# Shaping a nanobody against a bacterial sorting domain

The surface this nanobody covers is made of β-strands and their connecting loops, with aromatic and aliphatic side chains alongside charged ones. It belongs to the secretion system C-terminal sorting domain-containing protein of Winogradskyella psychrotolerans. All structures and binding effects here are computed, not measured.

Target sequence: MNIYPNPVSDNLFISKPNSEVLDVVLYDIYGNSVLQQKTIGESVDVSILTEGIYFIEISSENGRRIQKIIKA

Starting nanobody: QVQLVESGGGLVQAGGSLRLSCAASRSNFRVIYMGWYRQAPGKQRELVADINLVGKTHYADSVKGRFTIARDNAKNTAYLQMNSLKPEDTAVYYCNATFINPNAFPLWGQGTQVTVSS

Co-folded model of the target and the binder:
Amino acid sequence: MNIYPNPVSDNLFISKPNSEVLDVVLYDIYGNSVLQQKTIGESVDVSILTEGIYFIEISSENGRRIQKIIKA
Amino acid sequence: QVQLVESGGGLVQAGGSLRLSCAASRSNFRVIYMGWYRQAPGKQRELVADINLVGKTHYADSVKGRFTIARDNAKNTAYLQMNSLKPEDTAVYYCNATFINPNAFPLWGQGTQVTVSS
């Protein structure tokens, strides 16, 4: 599973080997959730977020992952 | 430095209840996951329950409906309410905390013995 681009301007894309439903949460550096969504699609619209560092949590029944994201 | 302070274990008869708590000390990074794993003698450590920063929970099938996990983000503290305890729940319960920064090592508590007598 790949998450790109990083840095990101408008849309984060999630490349994965299957089409499972993902729970997505973006957190700011203080741990506040700034975006929550479920997706089967490949993208998350982050255009409304201010520039800075965020952490994306992606989870499904098969596992979970956290990655640092730089919003440009 | 960050430490986990665990409490709440002990001996209880089957059908009884216990409440575990786990508090993480001050940190520069937010703890994203708090939860418990357990290990019985001769068995592998298994996830019991955990909870993320927005309150999403996961439970092992063996404890669903009997155990409830909650957290107080202001206190960096998680609670595990264990109801309808069975002898099979006897184990050492380890608090675990995972930081939001993926490069930080997770923290483990020292473990709390829970013993359920028949």

Numbering runs sequentially along each chain, without an antibody scheme. Residues belong to the binder unless marked as the target's.

At the start, CDR1 rests I32 against target Y27 and I66. In CDR2, D50 and K56 form salt bridges with target R64 and D23, respectively, and N52 hydrogen-bonds to target E57. CDR3 sets I100 against target F55. Each candidate is made from the baseline, the best design so far.

## 1. D50R and F99Y

Q: How does the candidate with D50R and F99Y stack up against the starting baseline?

A: Behind it in predicted binding, so both changes are dropped. D50 pairs with target R64, while F99 in CDR3 has no consistent contact. The candidate cannot be placed reliably on the target. Repulsion between two arginines is a plausible cause, though the changes are not tested separately.

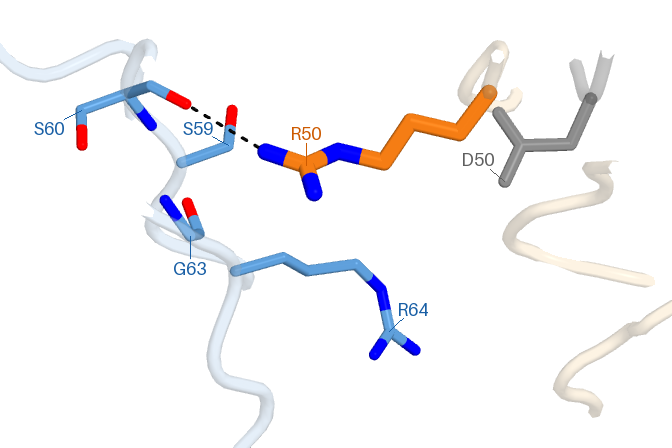
D50R near target S59, S60, G63 and R64, with the old side chain gray, the new one orange and target residues blue. Each close-up shows one of several predicted models, with close polar atoms joined by dashes; the text counts only contacts that most of the models share.

## 2. T98M and N101G

Q: Could you check whether T98M with N101G gives the target a stronger partner than the baseline?

A: Yes, a stronger one is predicted, and both carry forward. Neither original CDR3 residue touches the target steadily. Now M98 lies against target I66, and G101 grazes target I29 and F55. Flexible, nonpolar methionine suits an isoleucine neighbor, and glycine may help the loop settle; either could be responsible.

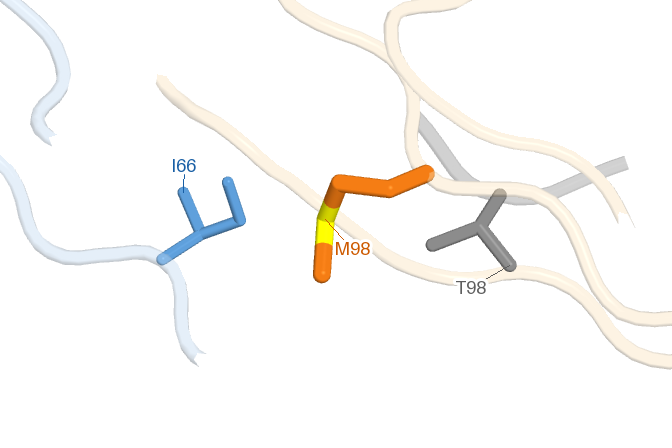
T98M beside target I66.

## 3. N52D and K56N

Q: Relative to the baseline, do N52D and K56N make a tighter or a looser binder?

A: Looser, by prediction, so the baseline stays. D52 gains a salt bridge with target R64 but trades its hydrogen bond to target E57 for an encounter between negative charges. N56 keeps a backbone hydrogen bond to target R64 but loses the salt bridge to target D23. Elsewhere, L53 leaves target G31 and N103 loses its bond to target K68. Repulsion may contribute, but neither change is isolated.

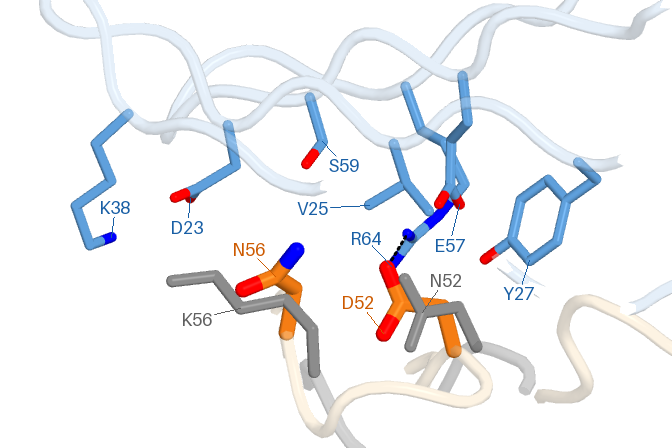
N52D and K56N among target D23, K38, E57 and R64.

## 4. D50E and I100L

Q: Is D50E with I100L a gain, a loss or neutral for binding?

A: A predicted loss, and neither is kept. The baseline joins D50 to target R64 and I100 to target F55, while the candidate has no dependable bound arrangement. Both changes preserve chemical character, which suggests that length or branching matters at one or both sites.

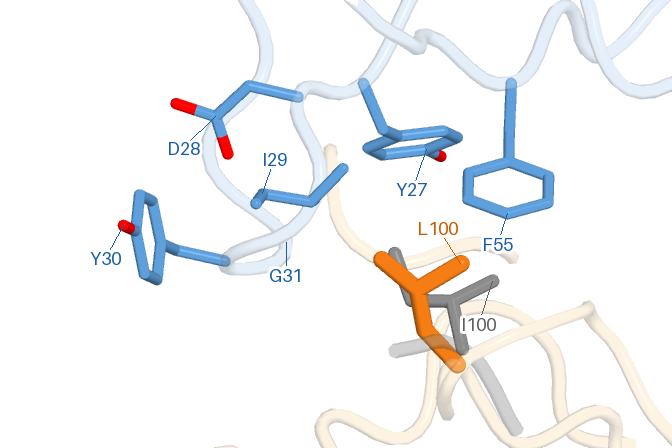
I100L near target Y27, I29 and F55.

## 5. H58I

Q: After H58I, how well does the nanobody bind?

A: Probably better, according to the prediction, and I58 joins the baseline. This CDR2 histidine hydrogen-bonds to target R64 and the backbone of target S60. Isoleucine instead nestles against target G63 and R64. Arginine's hydrocarbon stem offers a packing surface, which may be worth more than hydrogen bonds that compete with water.

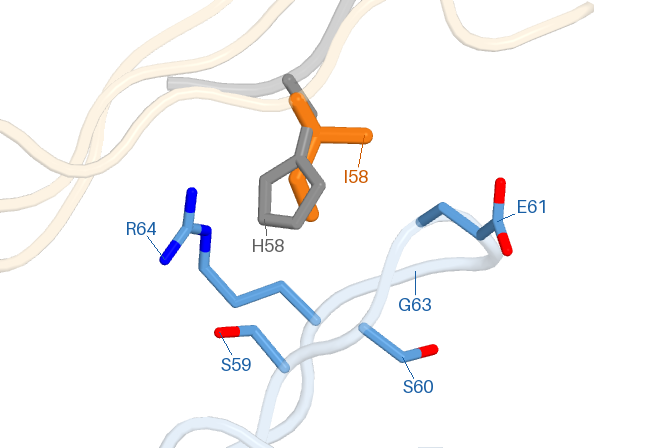
H58I beside target S60, G63 and R64.

## 6. R30A

Q: How does the R30A candidate compare with the baseline on binding?

A: It is predicted to come out ahead, and is kept. R30 in CDR1 leans on target G31, whereas alanine only brushes target Y30 and G31. The contacts do not explain the gain, though restraining a long, charged side chain may have carried a cost.

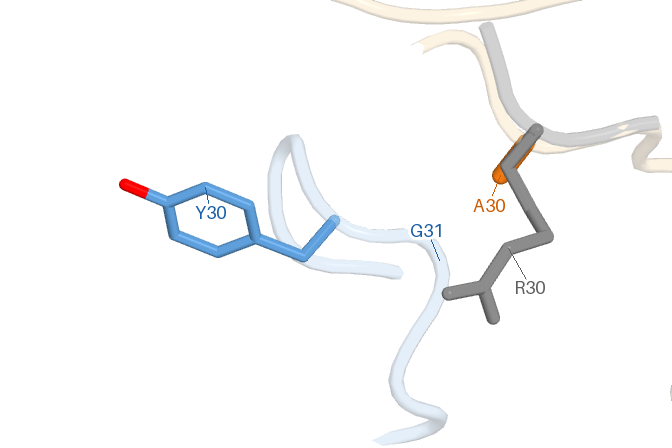
R30A next to target Y30 and G31.

## 7. I32E and I100Q

Q: Do I32E and I100Q give the target a stronger partner than the baseline?

A: No, a far weaker one is predicted, and both are discarded. I32 covers target Y27 and I66, and I100 covers target F55. With both replaced, no trustworthy complex emerges. Charged and polar groups probably pay heavily for shedding water against this hydrophobic patch.

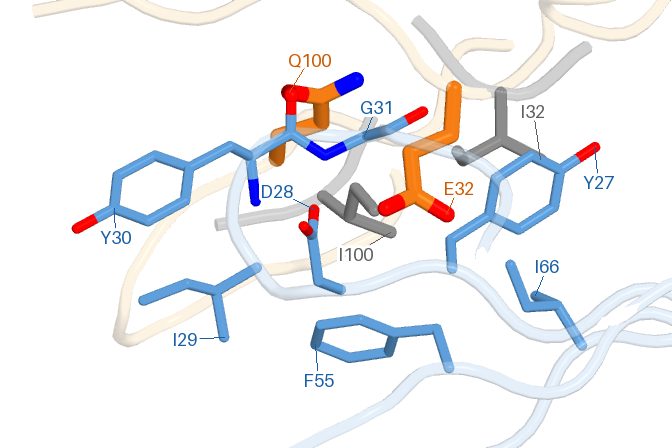
I32E and I100Q near target Y27, F55 and I66.

## 8. N103E

Q: Is the N103E candidate a tighter or a looser binder than the baseline?

A: Neither; computed affinity is about the same, so N103 stays. Its hydrogen bond from CDR3 to target K68 becomes a salt bridge, but P102 loses its backbone hydrogen bond to that lysine. The two effects may cancel.

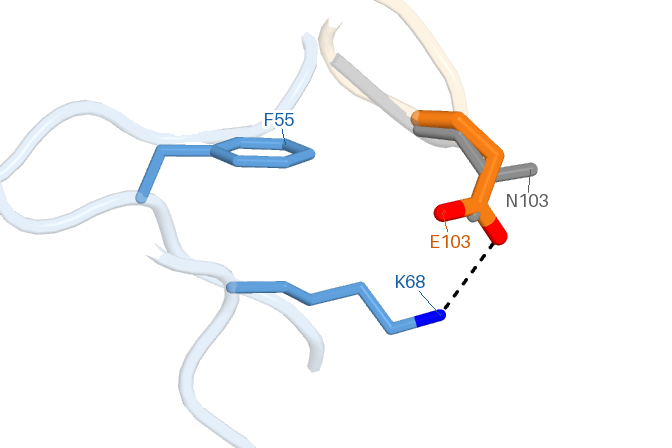
N103E with target F55 and K68.

## 9. I32V and L53Y

Q: Which label fits I32V with L53Y: gain, loss or neutral?

A: Loss, in modelled binding, so the baseline holds. The shorter V32 keeps target Y27 but loses target I66. In CDR2, Y53 also keeps target Y27 while giving up leucine's contact with target G31. New packing of Y33 on target E57 and I100 on target Y27 apparently fails to compensate.

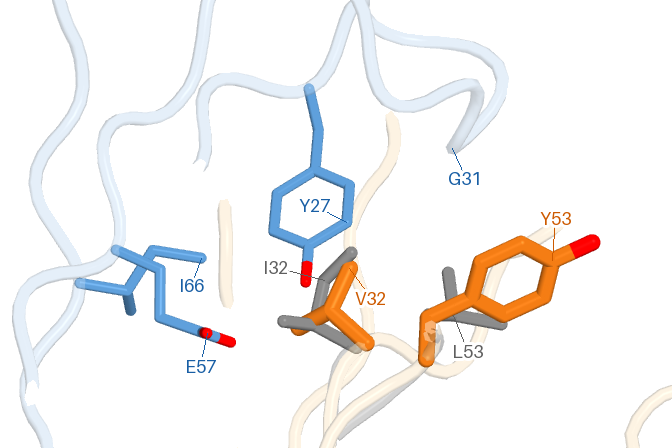
I32V and L53Y among target Y27, G31, E57 and I66.

## 10. N52Y

Q: How well does the nanobody bind after N52Y?

A: Far less well, the prediction says, and N52 remains. Asparagine hydrogen-bonds to target E57 and fits against both it and target R64. The tyrosine candidate has no reliable placement, perhaps because its ring is too large for that space.

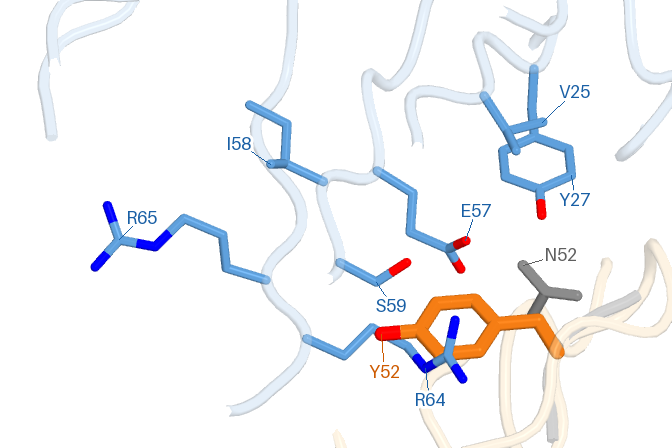
N52Y laid onto the earlier design's pose, near target Y27, E57 and R64.

## 11. K56R

Q: How does K56R stack up against the baseline?

A: Roughly level in predicted binding, so it is not adopted. Arginine preserves the salt bridge to target D23 and the backbone hydrogen bond to target R64. It adds packing on target D23 and avoids lysine's close approach to the positive target K38, with no clear benefit.

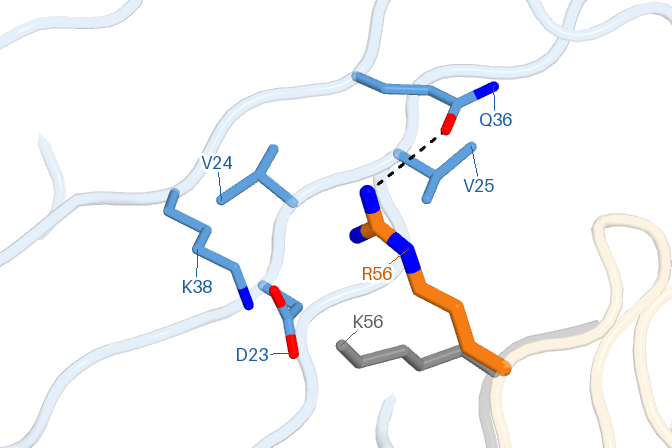
K56R near target D23, Q36 and K38.

## 12. N52Q and L53Y

Q: Could you check whether N52Q with L53Y makes a stronger partner than the baseline?

A: No, it is computed to be much weaker, and both are dropped. In the baseline, N52 meets target E57 and R64, and L53 meets target Y27 and G31. The candidate's placement is too uncertain to read contacts. Enlarging two adjacent residues may crowd this part of CDR2.

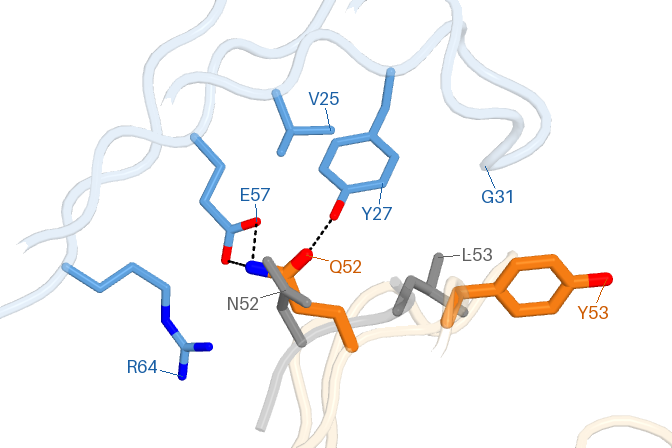
N52Q and L53Y with target Y27, G31, E57 and R64.

## 13. T57S

Q: Relative to the baseline, does T57S tighten or loosen binding?

A: Neither; expected affinity roughly matches, and T57 stays. Threonine and serine both only skim target R64, so the methyl group at this CDR2 position seems to matter little.

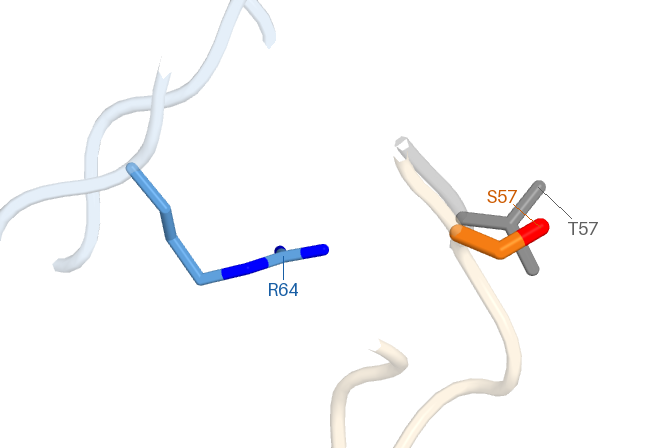
T57S beside target R64.

## 14. K56N and P102L

Q: Does K56N with P102L count as a gain, a loss or neutral?

A: A predicted gain, and both enter the baseline. N56 surrenders the salt bridge to target D23 but removes a positive charge near target K38. It also adds a hydrogen bond to target R64 alongside the backbone one. In CDR3, L102 retains proline's backbone bond to target K68 and may allow the loop more freedom. K56N also appears in candidate 3, which fares worse, so its context seems to matter, and neither change earns sole credit.

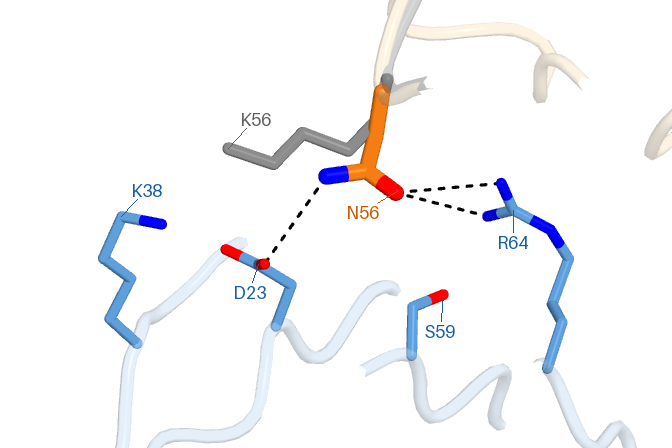
K56N among target D23, K38, S59 and R64.

## 15. L102I

Q: After L102I, how well does this design bind?

A: About as well as before, by prediction, so L102 stays. Both residues hydrogen-bond to target K68 through the backbone, an interaction that need not depend on side-chain branching.

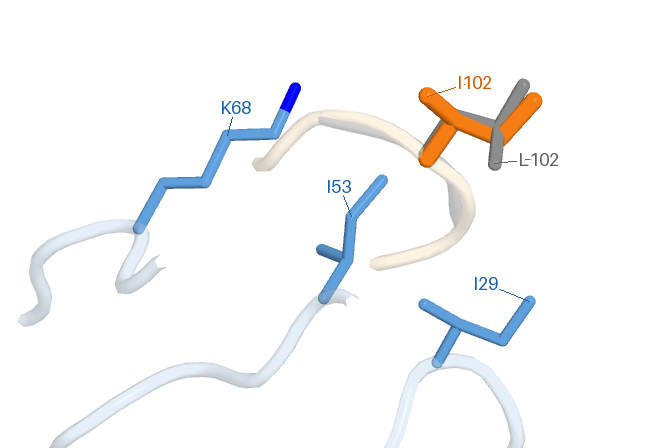
L102I near target I29, I53 and K68.

## 16. N52Y

Q: How does N52Y measure up against the baseline that now carries N56 and L102?

A: Far behind in predicted binding, and it is discarded. Y52 keeps asparagine's contacts with target E57 and R64 and even adds a hydrogen bond to the latter. However, I32 loses target I66, L53 loses target Y27, and N56 loses its backbone bond to target R64. The ring appears to fit only by displacing its neighbors, which is consistent with candidate 10.

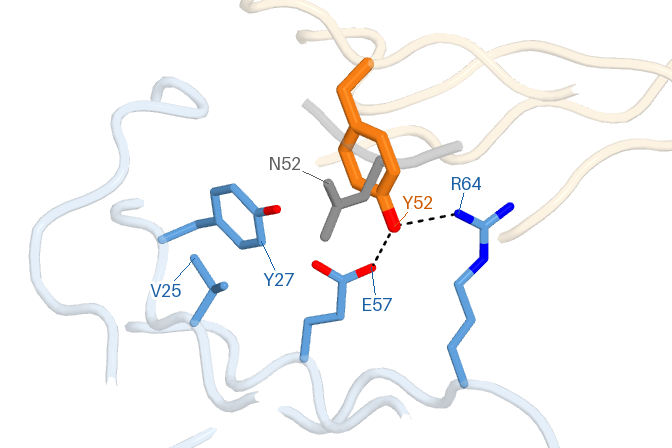
N52Y with target V25, Y27, E57 and R64.

## 17. L53W and L102F

Q: Do L53W and L102F offer the target a stronger partner than the baseline?

A: No, a weaker one is predicted, and neither is kept. W53 holds target Y27 but loses target G31, as Y53 does in candidate 9. F102 keeps the backbone bond to target K68 and adds contact with target I29. A poor aromatic fit at position 53 is plausible, though never tested alone.

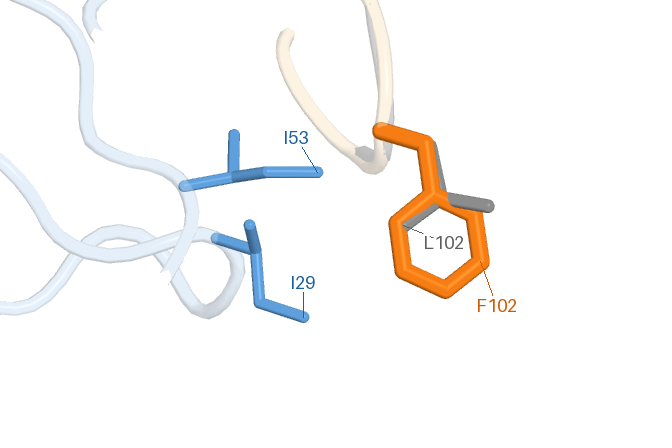
L102F beside target I29 and I53.

## What this target wants from a binder

The best design overall is candidate 14, carrying R30A, K56N, H58I, T98M, N101G and P102L. It is predicted to bind far better than the start, with a confidently modelled interface.

Final nanobody: QVQLVESGGGLVQAGGSLRLSCAASRSNFAVIYMGWYRQAPGKQRELVADINLVGNTIYADSVKGRFTIARDNAKNTAYLQMNSLKPEDTAVYYCNAMFIGLNAFPLWGQGTQVTVSS

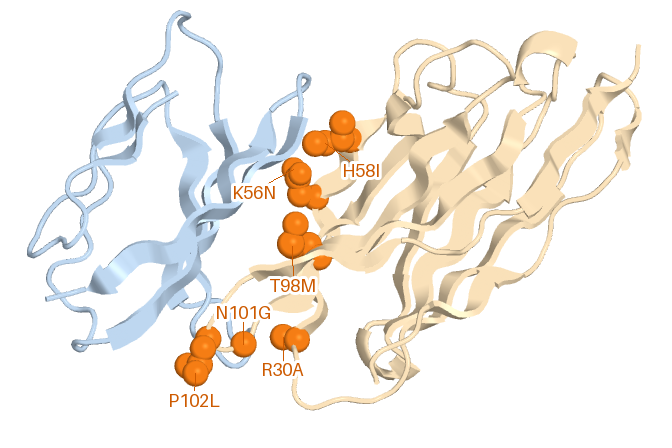
The whole final complex, with the target pale blue, the binder pale orange and side chains that differ from the start as orange spheres.

The predictions favor nonpolar, non-aromatic side chains over the target's hydrophobic patch: I32 on target Y27 and I66, L53 on target Y27 and G31, M98 on target I66, and I100 on target F55. Around target R64, they favor a short acid at 50, asparagines at 52 and 56, and isoleucine at 58, with N52 also bonding to target E57. Target K68 is held by the backbone at 102, where leucine and isoleucine serve about equally, and by a polar residue at 103. Alanine is preferred to arginine at 30.

The clearest thing to avoid is tyrosine's bulk at 52. On the less direct evidence of paired changes, the predictions also disfavor aspartate or glutamine at 52, a positive or longer side chain at 50, aromatic rings at 53, and polar or reshaped replacements for I32 and I100.